# Shaping an antibody to a bacterial sensor kinase

An aspartate, set in a loop just ahead of a strand, stands out as a rare negative charge in a site rich in lysine and arginine. The site belongs to a PAS/PAC sensor hybrid histidine kinase from Fimbriimonas ginsengisoli, possibly shown here as a single domain, and the binder is an antibody Fv. Every structure and binding change below comes from computation, and none has been measured.

Target sequence: MKVLVCHRNKAVLHMARINAEKHGVEVTVAKNGNEVLMLGRISRPDVIVLGNDLEKPSTDETVKMLKAEPTLRGVEVVITKGLLPDLFGTKKRFPFPWNKSAIS

Starting antibody: VH: QVQLVESGGGVVQPGRSLRLSCAASGFTLSDFSMHWVRQAPGKGLEWVAVIMRDESVKSYIESVKGRFTISRDNSKNTLYLQMNSLRVEDTAVYYCALLGNIDYDLAGNWGQGTLVTVSS VL: DVVMTQSPLSLAVTLGQPASISCRSTQSLPYLDINYQLNWFQQRPGQSPRRLIYKASNRASGVPDRFSGSESGTDFTLKISRVEAEDVGLYYCMQTVQVPYTFGQGTKVEIK

Here is the predicted structure of the unmutated complex.
């Protein structure tokens, strides 16, 4: 499984890589919506995880850009709602909706 | 413009096999996660399986693991469900569906369904 | 697994009167934006399901404005402002937060 994670906080992106490796998920990270498009075309993810607070472009603008991209319009998008994946170690570190059992 | 058409349902005895097909038109099937959902007569909807854009990534409900295989043929733009070791409780109308994607004009599209009856 | 619980399971409504269906998820959705993950489907008698609402509150294309969805925490509501004869059928909420995807039990809406 390939996942693209976009969040403007570098610590969140770092934690996403660590947690993805722990669960056997291939992760690519992006800092903004323009990187999401660029890296999405290259990595061909199954799932894109977006922060709900992206800027220039916003989260909503990024979703519109993805819809307009022929090879990405069918990708599943998950948006975090005011919750950051465990920046301070206070919550479970499973930021993705998919797990390894998909293959069993 | 988007259309999903299921076929391959029928009446079979327990322990037998069936292969369901879902022919897609109006979109490229391999760009989307594709799902099977079933509905037993007089019962609610039950999600069964998904195949991701990466066709090696699949997931199933526990009750069908090891018996059912979801797959696709990109050259035919067709989704499949191979159902082995069928049981009476597998009796249902089976739908293929677009779920969980960002294009909500395409999302929520379901086929007409195909009936599978497993009985002696 | 995430459990979706619908209430009521059956609802008889006089034509032109409002109807309200609730759906509650278990507290297993703390990580994700539930708005993107909660859907409402309508299944008319003898037909395939169709999407009414996505992201908890957004009407799908072609859905009449008498249908609306709302959320409060883990509680989700589908409302029909004035029930019409064509609204008879089954209604399901569905979560796509995590696999396996799960539906509520369904709510049967009838005209009285």
């Amino acid at each position: 499984m390939k996942v693209l994670v976009c969040h403007r906080n570098k610590a969140v992106l770092h934690m996403a890589r660590i947690n993805a490796e722990k669960h056997g998920v291939e992760v690519t990270v992006a800092k903004n919506g323009n990187e999401v498009l660029m890296l999405g075309r290259i990595s061909r993810p199954d799932v894109i995880v977006l922060g709900n607070d992206l800027e220039k472009p916003s989260t909503d603008e990024t979703v519109k850009m993805l819809k307009a991209e022929p090879t990405l319009r069918g990708v599943e998008v998950v948006i975090t709602k005011g919750l950051l994946p465990d920046l301070f170690g206070t919550k479970k570190r499973f930021p993705f909706p998919w797990n390894k059992s998909a293959i069993s | 413009q988007v259309q999903l058409v299921e076929s391959g349902g029928g009446v079979v005895q327990p322990g037998r096999s069936l292969r369901l097909s879902c022919a897609a038109s109006g979109f490229t099937l391999s760009d989307f996660s594709m799902h099977w959902v079933r509905q037993a007569p007089g019962k609610g909807l039950e999600w069964v399986a998904v195949i991701m854009r990466d066709e090696s990534v699949k997931s199933y409900i526990e009750s069908v693991k090891g018996r059912f295989t979801i797959s696709r043929d990109n050259s035919k733009n067709t989704l499949y469900l191979q159902m082995n070791s069928l049981r009476v409780e597998d009796t249902a109308v089976y739908y293929c569906a677009l779920l969980g994607n960002i294009d909500y004009d395409l999302a929520g599209n379901w086929g007409q369904g195909t009936l599978v009856t497993v009985s002696s | 697994d995430v459990v979706m619980t619908q209430s009521p399971l059956s609802l008889a409504v006089t034509l032109g009167q409002p109807a309200s269906i609730s759906c509650r998820s278990t507290q297993s959705l703390p990580y994700l934006d539930i708005n993107y993950q909660l859907n409402w489907f309508q299944q008319r008698p003898g037909q395939s399901p169709r999407r009414l609402i996505y992201k908890a509150s957004n009407r799908a294309s072609g859905v009449p404005d008498r249908f609306s969805g709302s959320e409060s925490g883990t509680d989700f509501t589908l409302k029909i402002s004035r029930v019409e004869a064509e609204d008879v059928g089954l209604y399901y909420c569905m979560q796509t937060v995590q696999v396996p995807y799960t539906f509520g039990q369904g709510t049967k809406v009838e005209i009285k």

Numbering runs sequentially along each chain. Antibody residues carry the prefix VH or VL, and residues without one belong to the target. Each design is compared with the parent, the best design up to that point.

## 1. What do VH p.Arg53Phe and VL p.Asp33Gln do together?

The pair is predicted to be severely damaging. In the parent, VH Arg53 in CDR-H2 hydrogen-bonds to Asp46 and the backbones of Pro45 and Thr71, while VL Asp33 in CDR-L1 pairs backbone to backbone with Ile79. Phenylalanine cannot supply arginine's side-chain hydrogen bonds, a plausible cost. However, the variant has no reliable pose, and neither swap can be singled out.

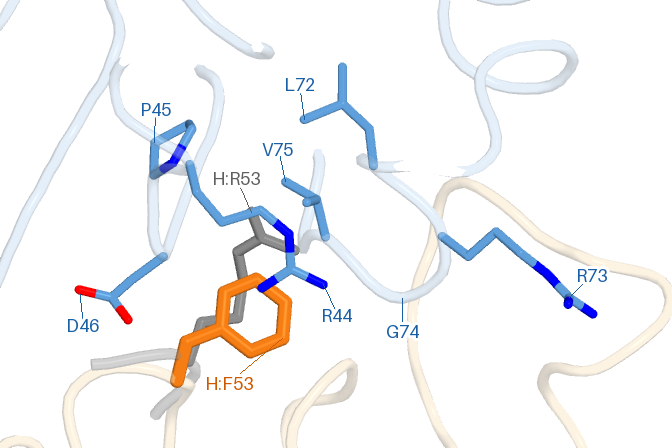
VH p.Arg53Phe near Arg44, Pro45 and Asp46, with the old side chain gray, the new one orange and target residues blue. Throughout, dashed lines are the polar contacts of just the one model drawn; the discussion ignores those that don't recur across predictions.

## 2. How does VH p.Gly100Asp fare?

It is predicted to bind far more weakly, and the model cannot place it with confidence. VH Gly100 in CDR-H3 just grazes Glu76. Aspartate probably brings unwelcome bulk and negative charge next to that carboxylate.

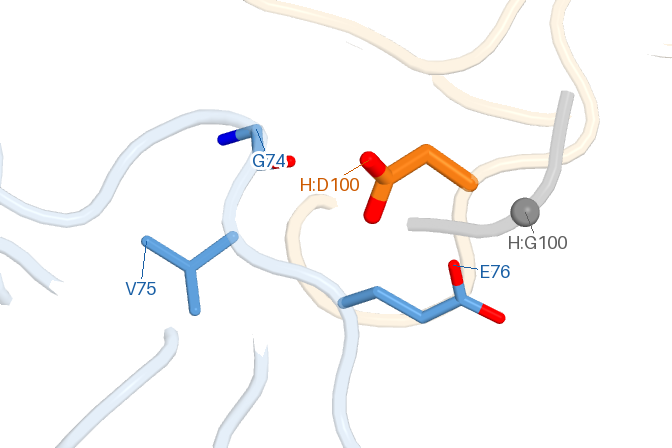
VH p.Gly100Asp beside Gly74, Val75 and Glu76.

## 3. What comes of VH p.Asp103Asn with VL p.Asp33Tyr?

Both are predicted to be tolerated in combination, with no gain to displace the parent. VH residue 103 brushes Lys67 and Arg73 with or without its charge. VL Tyr33 gives up the bond to Ile79 and only skims Lys81, which suggests that this bond is dispensable here.

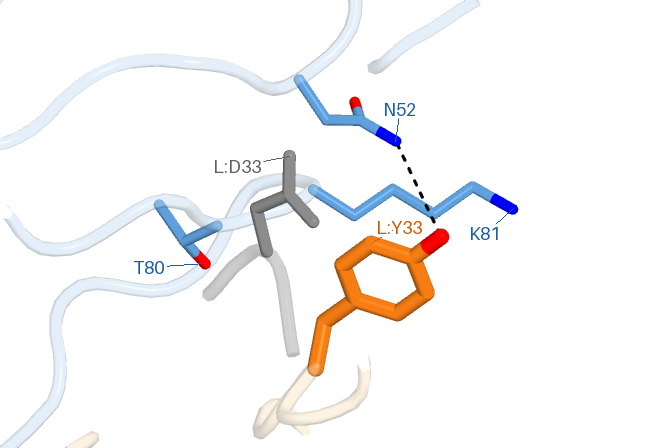
VL p.Asp33Tyr near Asn52, Thr80 and Lys81, with the old binder overlaid on the new pose.

## 4. What is the effect of VL p.Tyr31Ala?

Much weaker binding is predicted, with no trustworthy pose. VL Tyr31 in CDR-L1 rests against Lys92 in the parent. An aromatic ring can cover lysine's hydrocarbon stem, and alanine is probably too short to do that or to support the surrounding antibody loop.

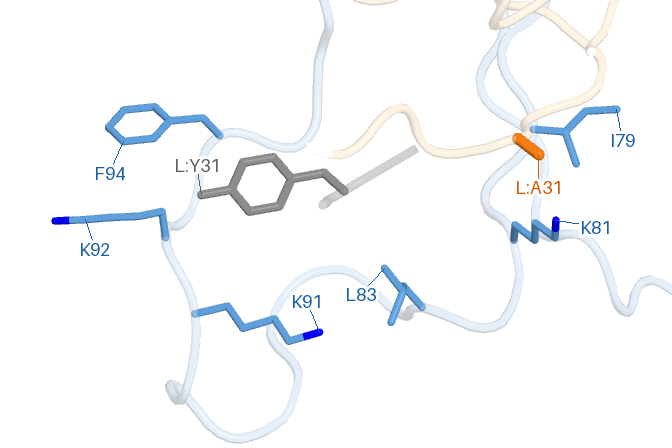
VL p.Tyr31Ala near Lys91, Lys92 and Phe94, overlaid on the earlier pose.

## 5. Where does VH p.Met52Tyr lead?

This design is predicted to bind more tightly and becomes the parent. VH Met52 in CDR-H2 lies against Asp46, Glu76 and Trp98. Tyrosine keeps the first two and trades Trp98 for Val47 and Pro97. Its broad ring may fill this partly polar surface better in this pose, although CDR-L3 loses some packing.

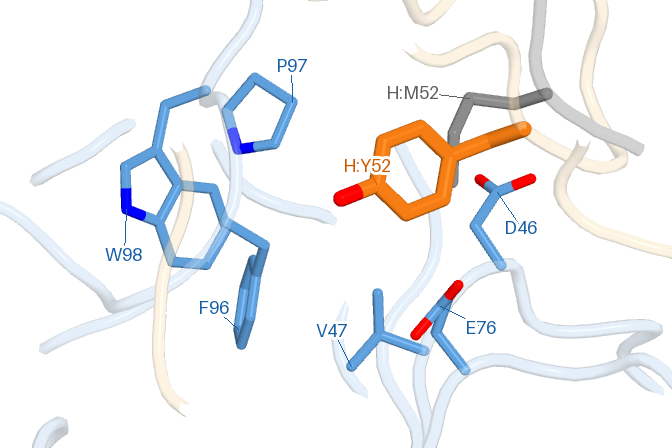
VH p.Met52Tyr among Asp46, Val47, Glu76, Pro97 and Trp98.

## 6. What follows from VH p.Leu29Phe, p.Ser33Ala, p.Asn101Gly and p.Asp105Asn?

The set is predicted to be damaging. VH Ala33 lacks the serine's backbone bond to Gly74, and VH Asn105 loses the aspartate's salt bridge to Lys67. VH residue 101 touches the target only lightly, and VH residue 29 has no lasting contact in either form. The pose shifts and VH Arg53 gains bonds, but these apparently do not repay the losses.

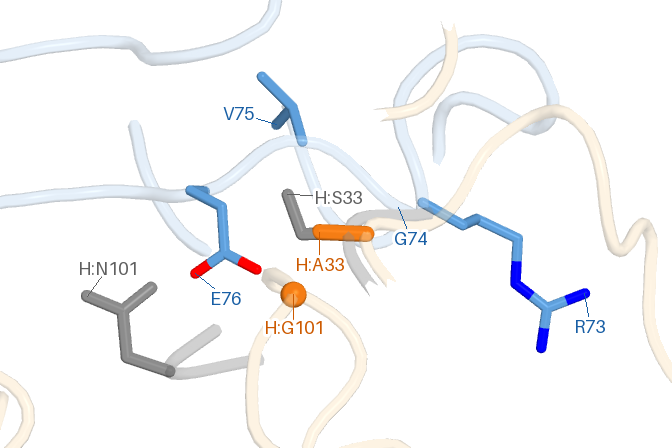
VH p.Asn101Gly and p.Ser33Ala along Arg73 to Glu76, with the old binder overlaid on the new pose.

## 7. What happens with VL p.Asp33Leu?

The prediction is for far weaker binding, and the pose is uncertain. In this parent, VL Asp33 hydrogen-bonds to Asn52 as well as to the Ile79 backbone. Leucine has no polar group to offer Asn52, which may matter in this particular arrangement of the loop.

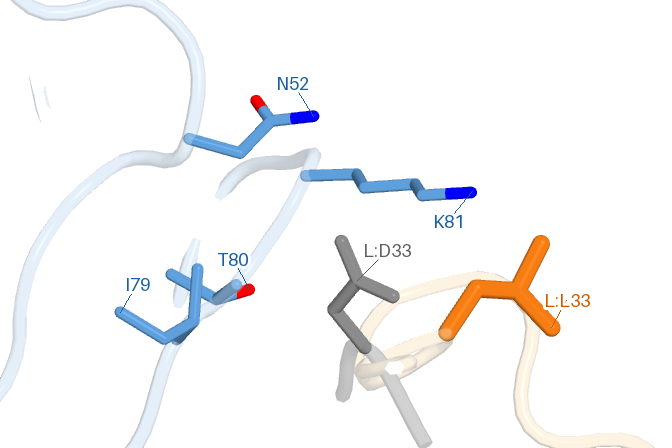
VL p.Asp33Leu beside Asn52, Ile79 and Lys81.

## 8. How does the antibody respond to VL p.Tyr101Asn?

It is predicted to bind more weakly. VL Tyr101 in CDR-L3 hydrogen-bonds to Glu76, whereas asparagine makes no stable contact, and the bond between VH Ser33 and Gly74 also goes. Asparagine can donate hydrogen bonds too, so the likely shortfall is reach.

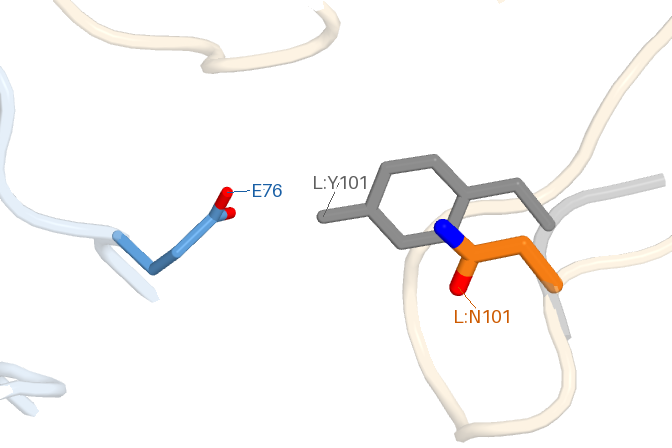
VL p.Tyr101Asn and Glu76.

## 9. What do VH p.Val57Phe and p.Asp103Glu do alongside VL p.Pro30Tyr and p.Gln37Trp?

Together they are predicted to be highly damaging. In the parent, VH Val57 meets Met1, VH Asp103 forms a salt bridge with Arg73, VL Pro30 grazes Lys81, and VL Gln37 bonds to the Val77 backbone. Every swap adds bulk, so crowding is plausible, but no dependable pose shows where.

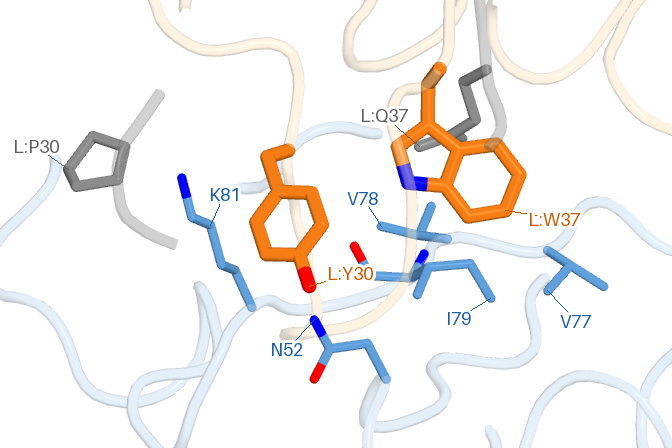
VL p.Gln37Trp and p.Pro30Tyr near Val77, Ile79 and Lys81, overlaid on the earlier pose.

## 10. What results from VH p.Tyr52Met and p.Asp54Ser with VL p.Leu29Pro and p.Asp33Tyr?

The combination is predicted to be advantageous, and all four swaps pass into the new parent. VH Ser54 keeps its backbone bond to Asp46 and replaces a close pairing of negative charges with another hydrogen bond. The restored VH Met52 contacts Asp46 and Trp98. VL Pro29 stays off the target, and VL Tyr33 merely brushes Ile79 and Lys81, without the aspartate's bonds.

Relief of repulsion is an attractive explanation, but the pose moves and no swap is tested alone.

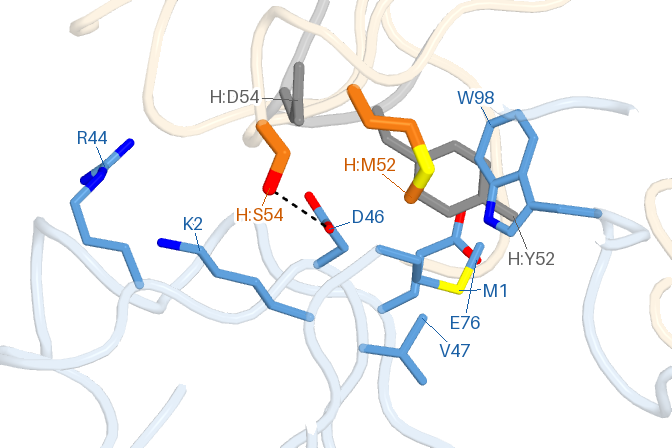
VH p.Tyr52Met and p.Asp54Ser near Arg44, Asp46, Glu76 and Trp98.

## 11. What about VL p.Gln27Gly with p.Ile34Tyr?

Predicted binding is essentially unchanged, so the parent stays. VL residue 27 has no regular partner either way. VL Ile34 in CDR-L1 leans on Ile79, while tyrosine reaches Leu87 and Pro95 instead, apparently exchanging one hydrophobic contact area for another of similar worth.

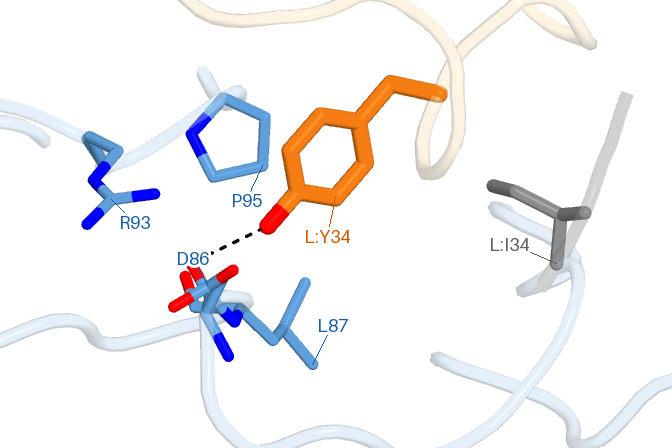
VL p.Ile34Tyr near Leu87 and Pro95, with the old binder overlaid on the new pose.

## 12. How do VH p.Ser54Pro and p.Leu106Pro fare with VL p.Val99Leu and p.Tyr101Leu?

This design is predicted to bind much more weakly and yields no credible pose. The swaps disturb VH Ser54's bonds to Asp46, VH Leu106's packing against Arg73, and the contacts of VL Val99 and VL Tyr101 with Pro97. Proline has neither a backbone NH nor a hydroxyl, so it looks ill suited to face Asp46, though any of the swaps could contribute.

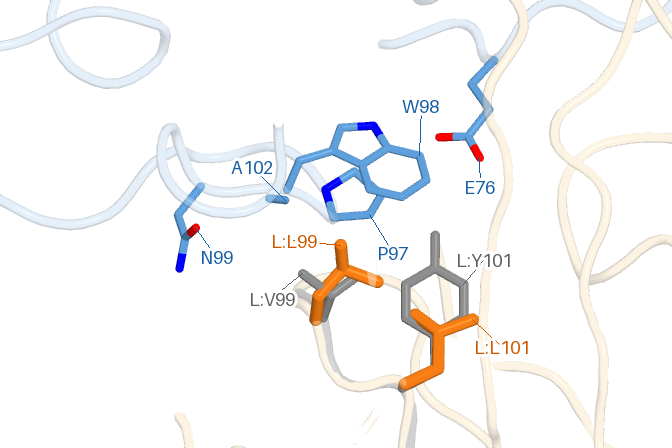
VL p.Val99Leu and p.Tyr101Leu near Pro97 and Trp98, overlaid on the earlier pose.

## 13. What changes with VH p.Ser33Pro and VL p.Tyr31Arg?

The swaps are predicted to be strongly damaging. VH Pro33 in CDR-H1 packs more closely than serine against Gly74 and Glu76, yet the pose shifts, and neighboring VH Ser30 and VH Asp31 let go of Arg44 and Thr71. VL residue 31 has no persistent contact before or after, so the contacts do not reveal its part.

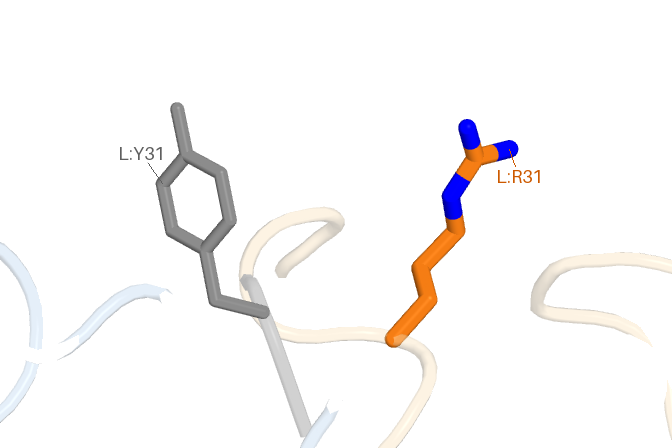
VL p.Tyr31Arg, with the old binder overlaid on the new pose and no target residue close enough to draw.

## 14. What is the outcome of VH p.Lys58Glu, p.Gly100Ala and p.Leu106Tyr plus VL p.Tyr31Phe?

Binding is predicted to weaken sharply. VH Glu58 loses the lysine's faint contact with Ala102 and Ile103, and VH Tyr106 only skims Arg73, where leucine nestles. VH Ala100 still grazes Glu76, and VL Phe31 just reaches Pro97. The pose shifts, but these modest local changes do not explain so large a drop.

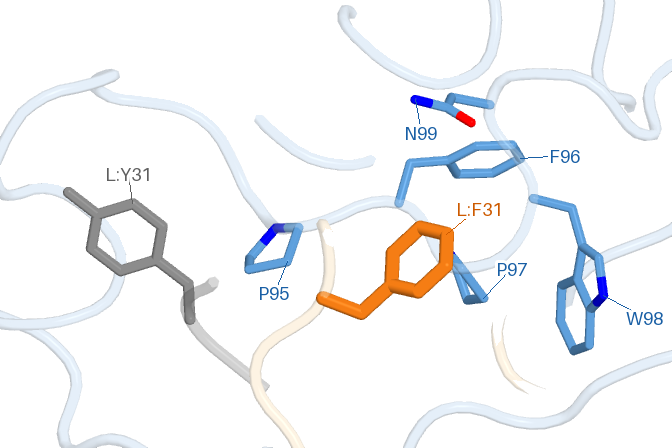
VL p.Tyr31Phe near Pro95 to Trp98, with the old binder overlaid on the new pose.

## 15. Where do VL p.Ser28Asp and p.Tyr33Leu take the design?

Tighter binding is predicted, and both swaps enter the parent. VL residue 28 remains clear of the target. VL Leu33 settles against Val78, a good hydrophobic match, where tyrosine only brushes Ile79 and Lys81. CDR-H2 gains packing on Asp46, Phe96 and Pro97, while CDR-L3 loses some.

The same leucine is predicted to be very damaging in design 7. Its value therefore seems to depend on its surroundings, which now include VL Asp28, VL Pro29 and a different pose.

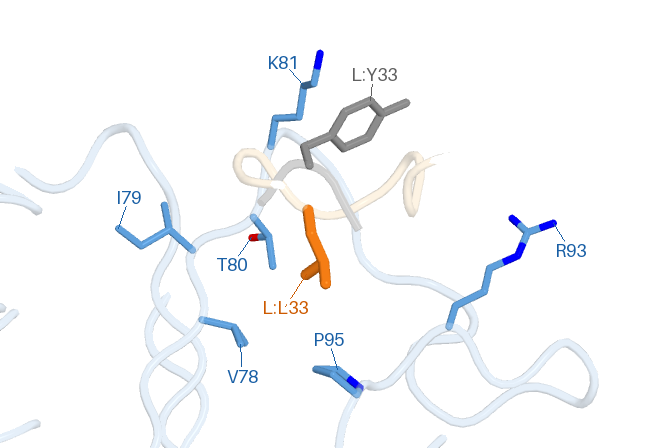
VL p.Tyr33Leu near Val78, Ile79 and Lys81.

## 16. What does VH p.Ser59Arg bring?

It is predicted to bind far more weakly. VH Ser59 in CDR-H2 sits against Pro97, whereas arginine contacts Ala102 and bonds to its backbone. The pose shifts, and VH Arg53 and VH Val57 lose their packing on Asp46 and Pro97. The long side chain probably gains its bond by dislodging its neighbors.

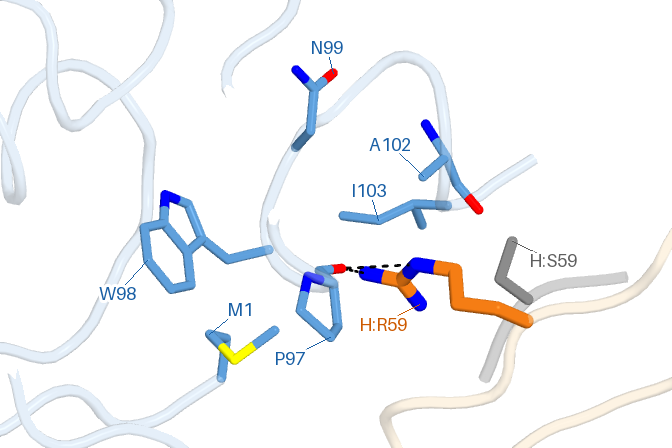
VH p.Ser59Arg near Pro97, Trp98 and Ala102.

## 17. How do VH p.Ser33Gly and p.Arg53Lys play out?

The model predicts this pair to be very damaging. VH Gly33 loses a light touch on Glu76. VH Lys53 keeps the positive charge but none of arginine's bonds to Pro45, Asp46 and Thr71, and CDR-H1 releases Arg44 as the pose moves. Arginine's branched hydrogen-bonding head seems to matter more than its charge, although the glycine may share the blame.

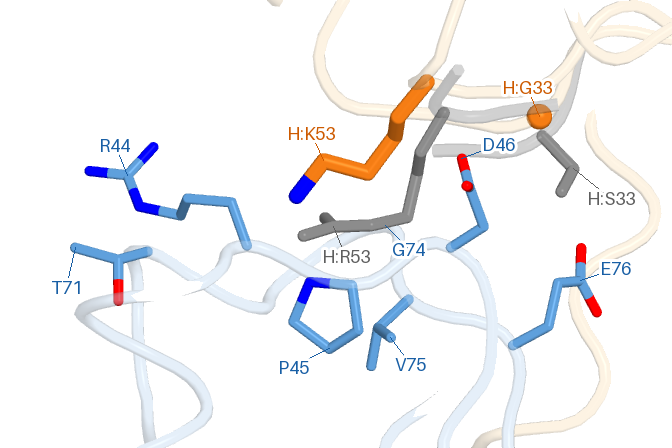
VH p.Arg53Lys and p.Ser33Gly near Pro45, Asp46, Thr71 and Gly74.

## 18. What becomes of VH p.Ser54His with VL p.Val97Tyr?

Much weaker binding is predicted for the pair. VH His54 retains the backbone bond to Asp46 but replaces serine's side-chain bond with simple packing. VL Tyr97 in CDR-L3 loses valine's slight contact with Phe94 and Pro95. The pose shifts and CDR-H2 loses packing on Pro97, suggesting that one or both rings are too large.

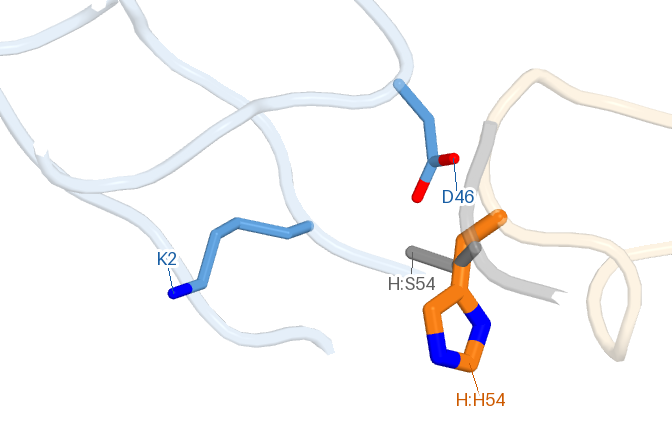
VH p.Ser54His beside Lys2 and Asp46.

## Which design comes out ahead?

Design 15 is the best overall. It is predicted to bind far more tightly than the starting antibody, with a confidently modelled interface. Its net changes are VH p.Asp54Ser and VL p.Ser28Asp, p.Leu29Pro and p.Asp33Leu.

Its sequence: VH: QVQLVESGGGVVQPGRSLRLSCAASGFTLSDFSMHWVRQAPGKGLEWVAVIMRSESVKSYIESVKGRFTISRDNSKNTLYLQMNSLRVEDTAVYYCALLGNIDYDLAGNWGQGTLVTVSS VL: DVVMTQSPLSLAVTLGQPASISCRSTQDPPYLLINYQLNWFQQRPGQSPRRLIYKASNRASGVPDRFSGSESGTDFTLKISRVEAEDVGLYYCMQTVQVPYTFGQGTKVEIK

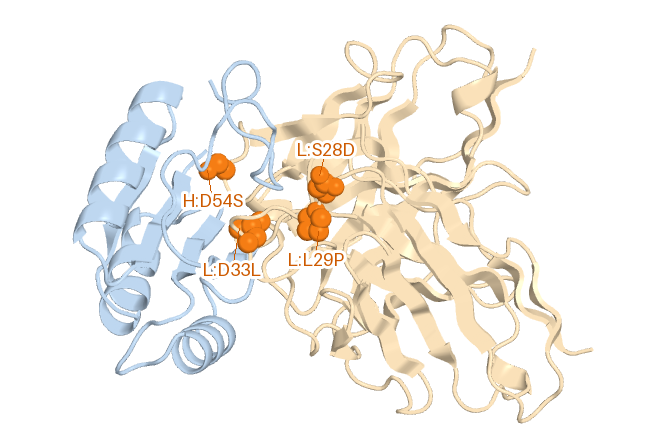
The whole final complex, with the target pale blue, the binder pale orange and side chains that differ from the start as orange spheres.

## What does this target want from a binder?

Around Arg44 to Asp46, the predictions favor a dense set of hydrogen bonds. VH Arg53 bonds to backbone groups despite the like charge of Arg44, small neutral VH Ser54 faces Asp46, and acidic VH Asp31 pairs with Arg44. In CDR-H3, VH Asn101 bonds to Glu76 and Val77, with glycine preferred beside it at VH position 100.

Along Val78 to Lys81, the favored design uses hydrophobic VL Leu33 and VL Ile34, backed by main-chain bonds, though the leucine suits only some loop settings. Pro97 gathers VH Met52, VH Val57, VH Ser59 and VL Val99, and tyrosine can also serve at VH position 52. The predictions favor keeping VL Tyr31 and VL Tyr101, which reach Arg93 and the Pro95 backbone in the best design.

They disfavor an acid placed against Glu76, a long side chain at VH position 59, and shortening either of those VL tyrosines. Less certainly, because these changes come only in groups, they argue against replacing VH Arg53 or putting an acid, a ring or proline at VH position 54.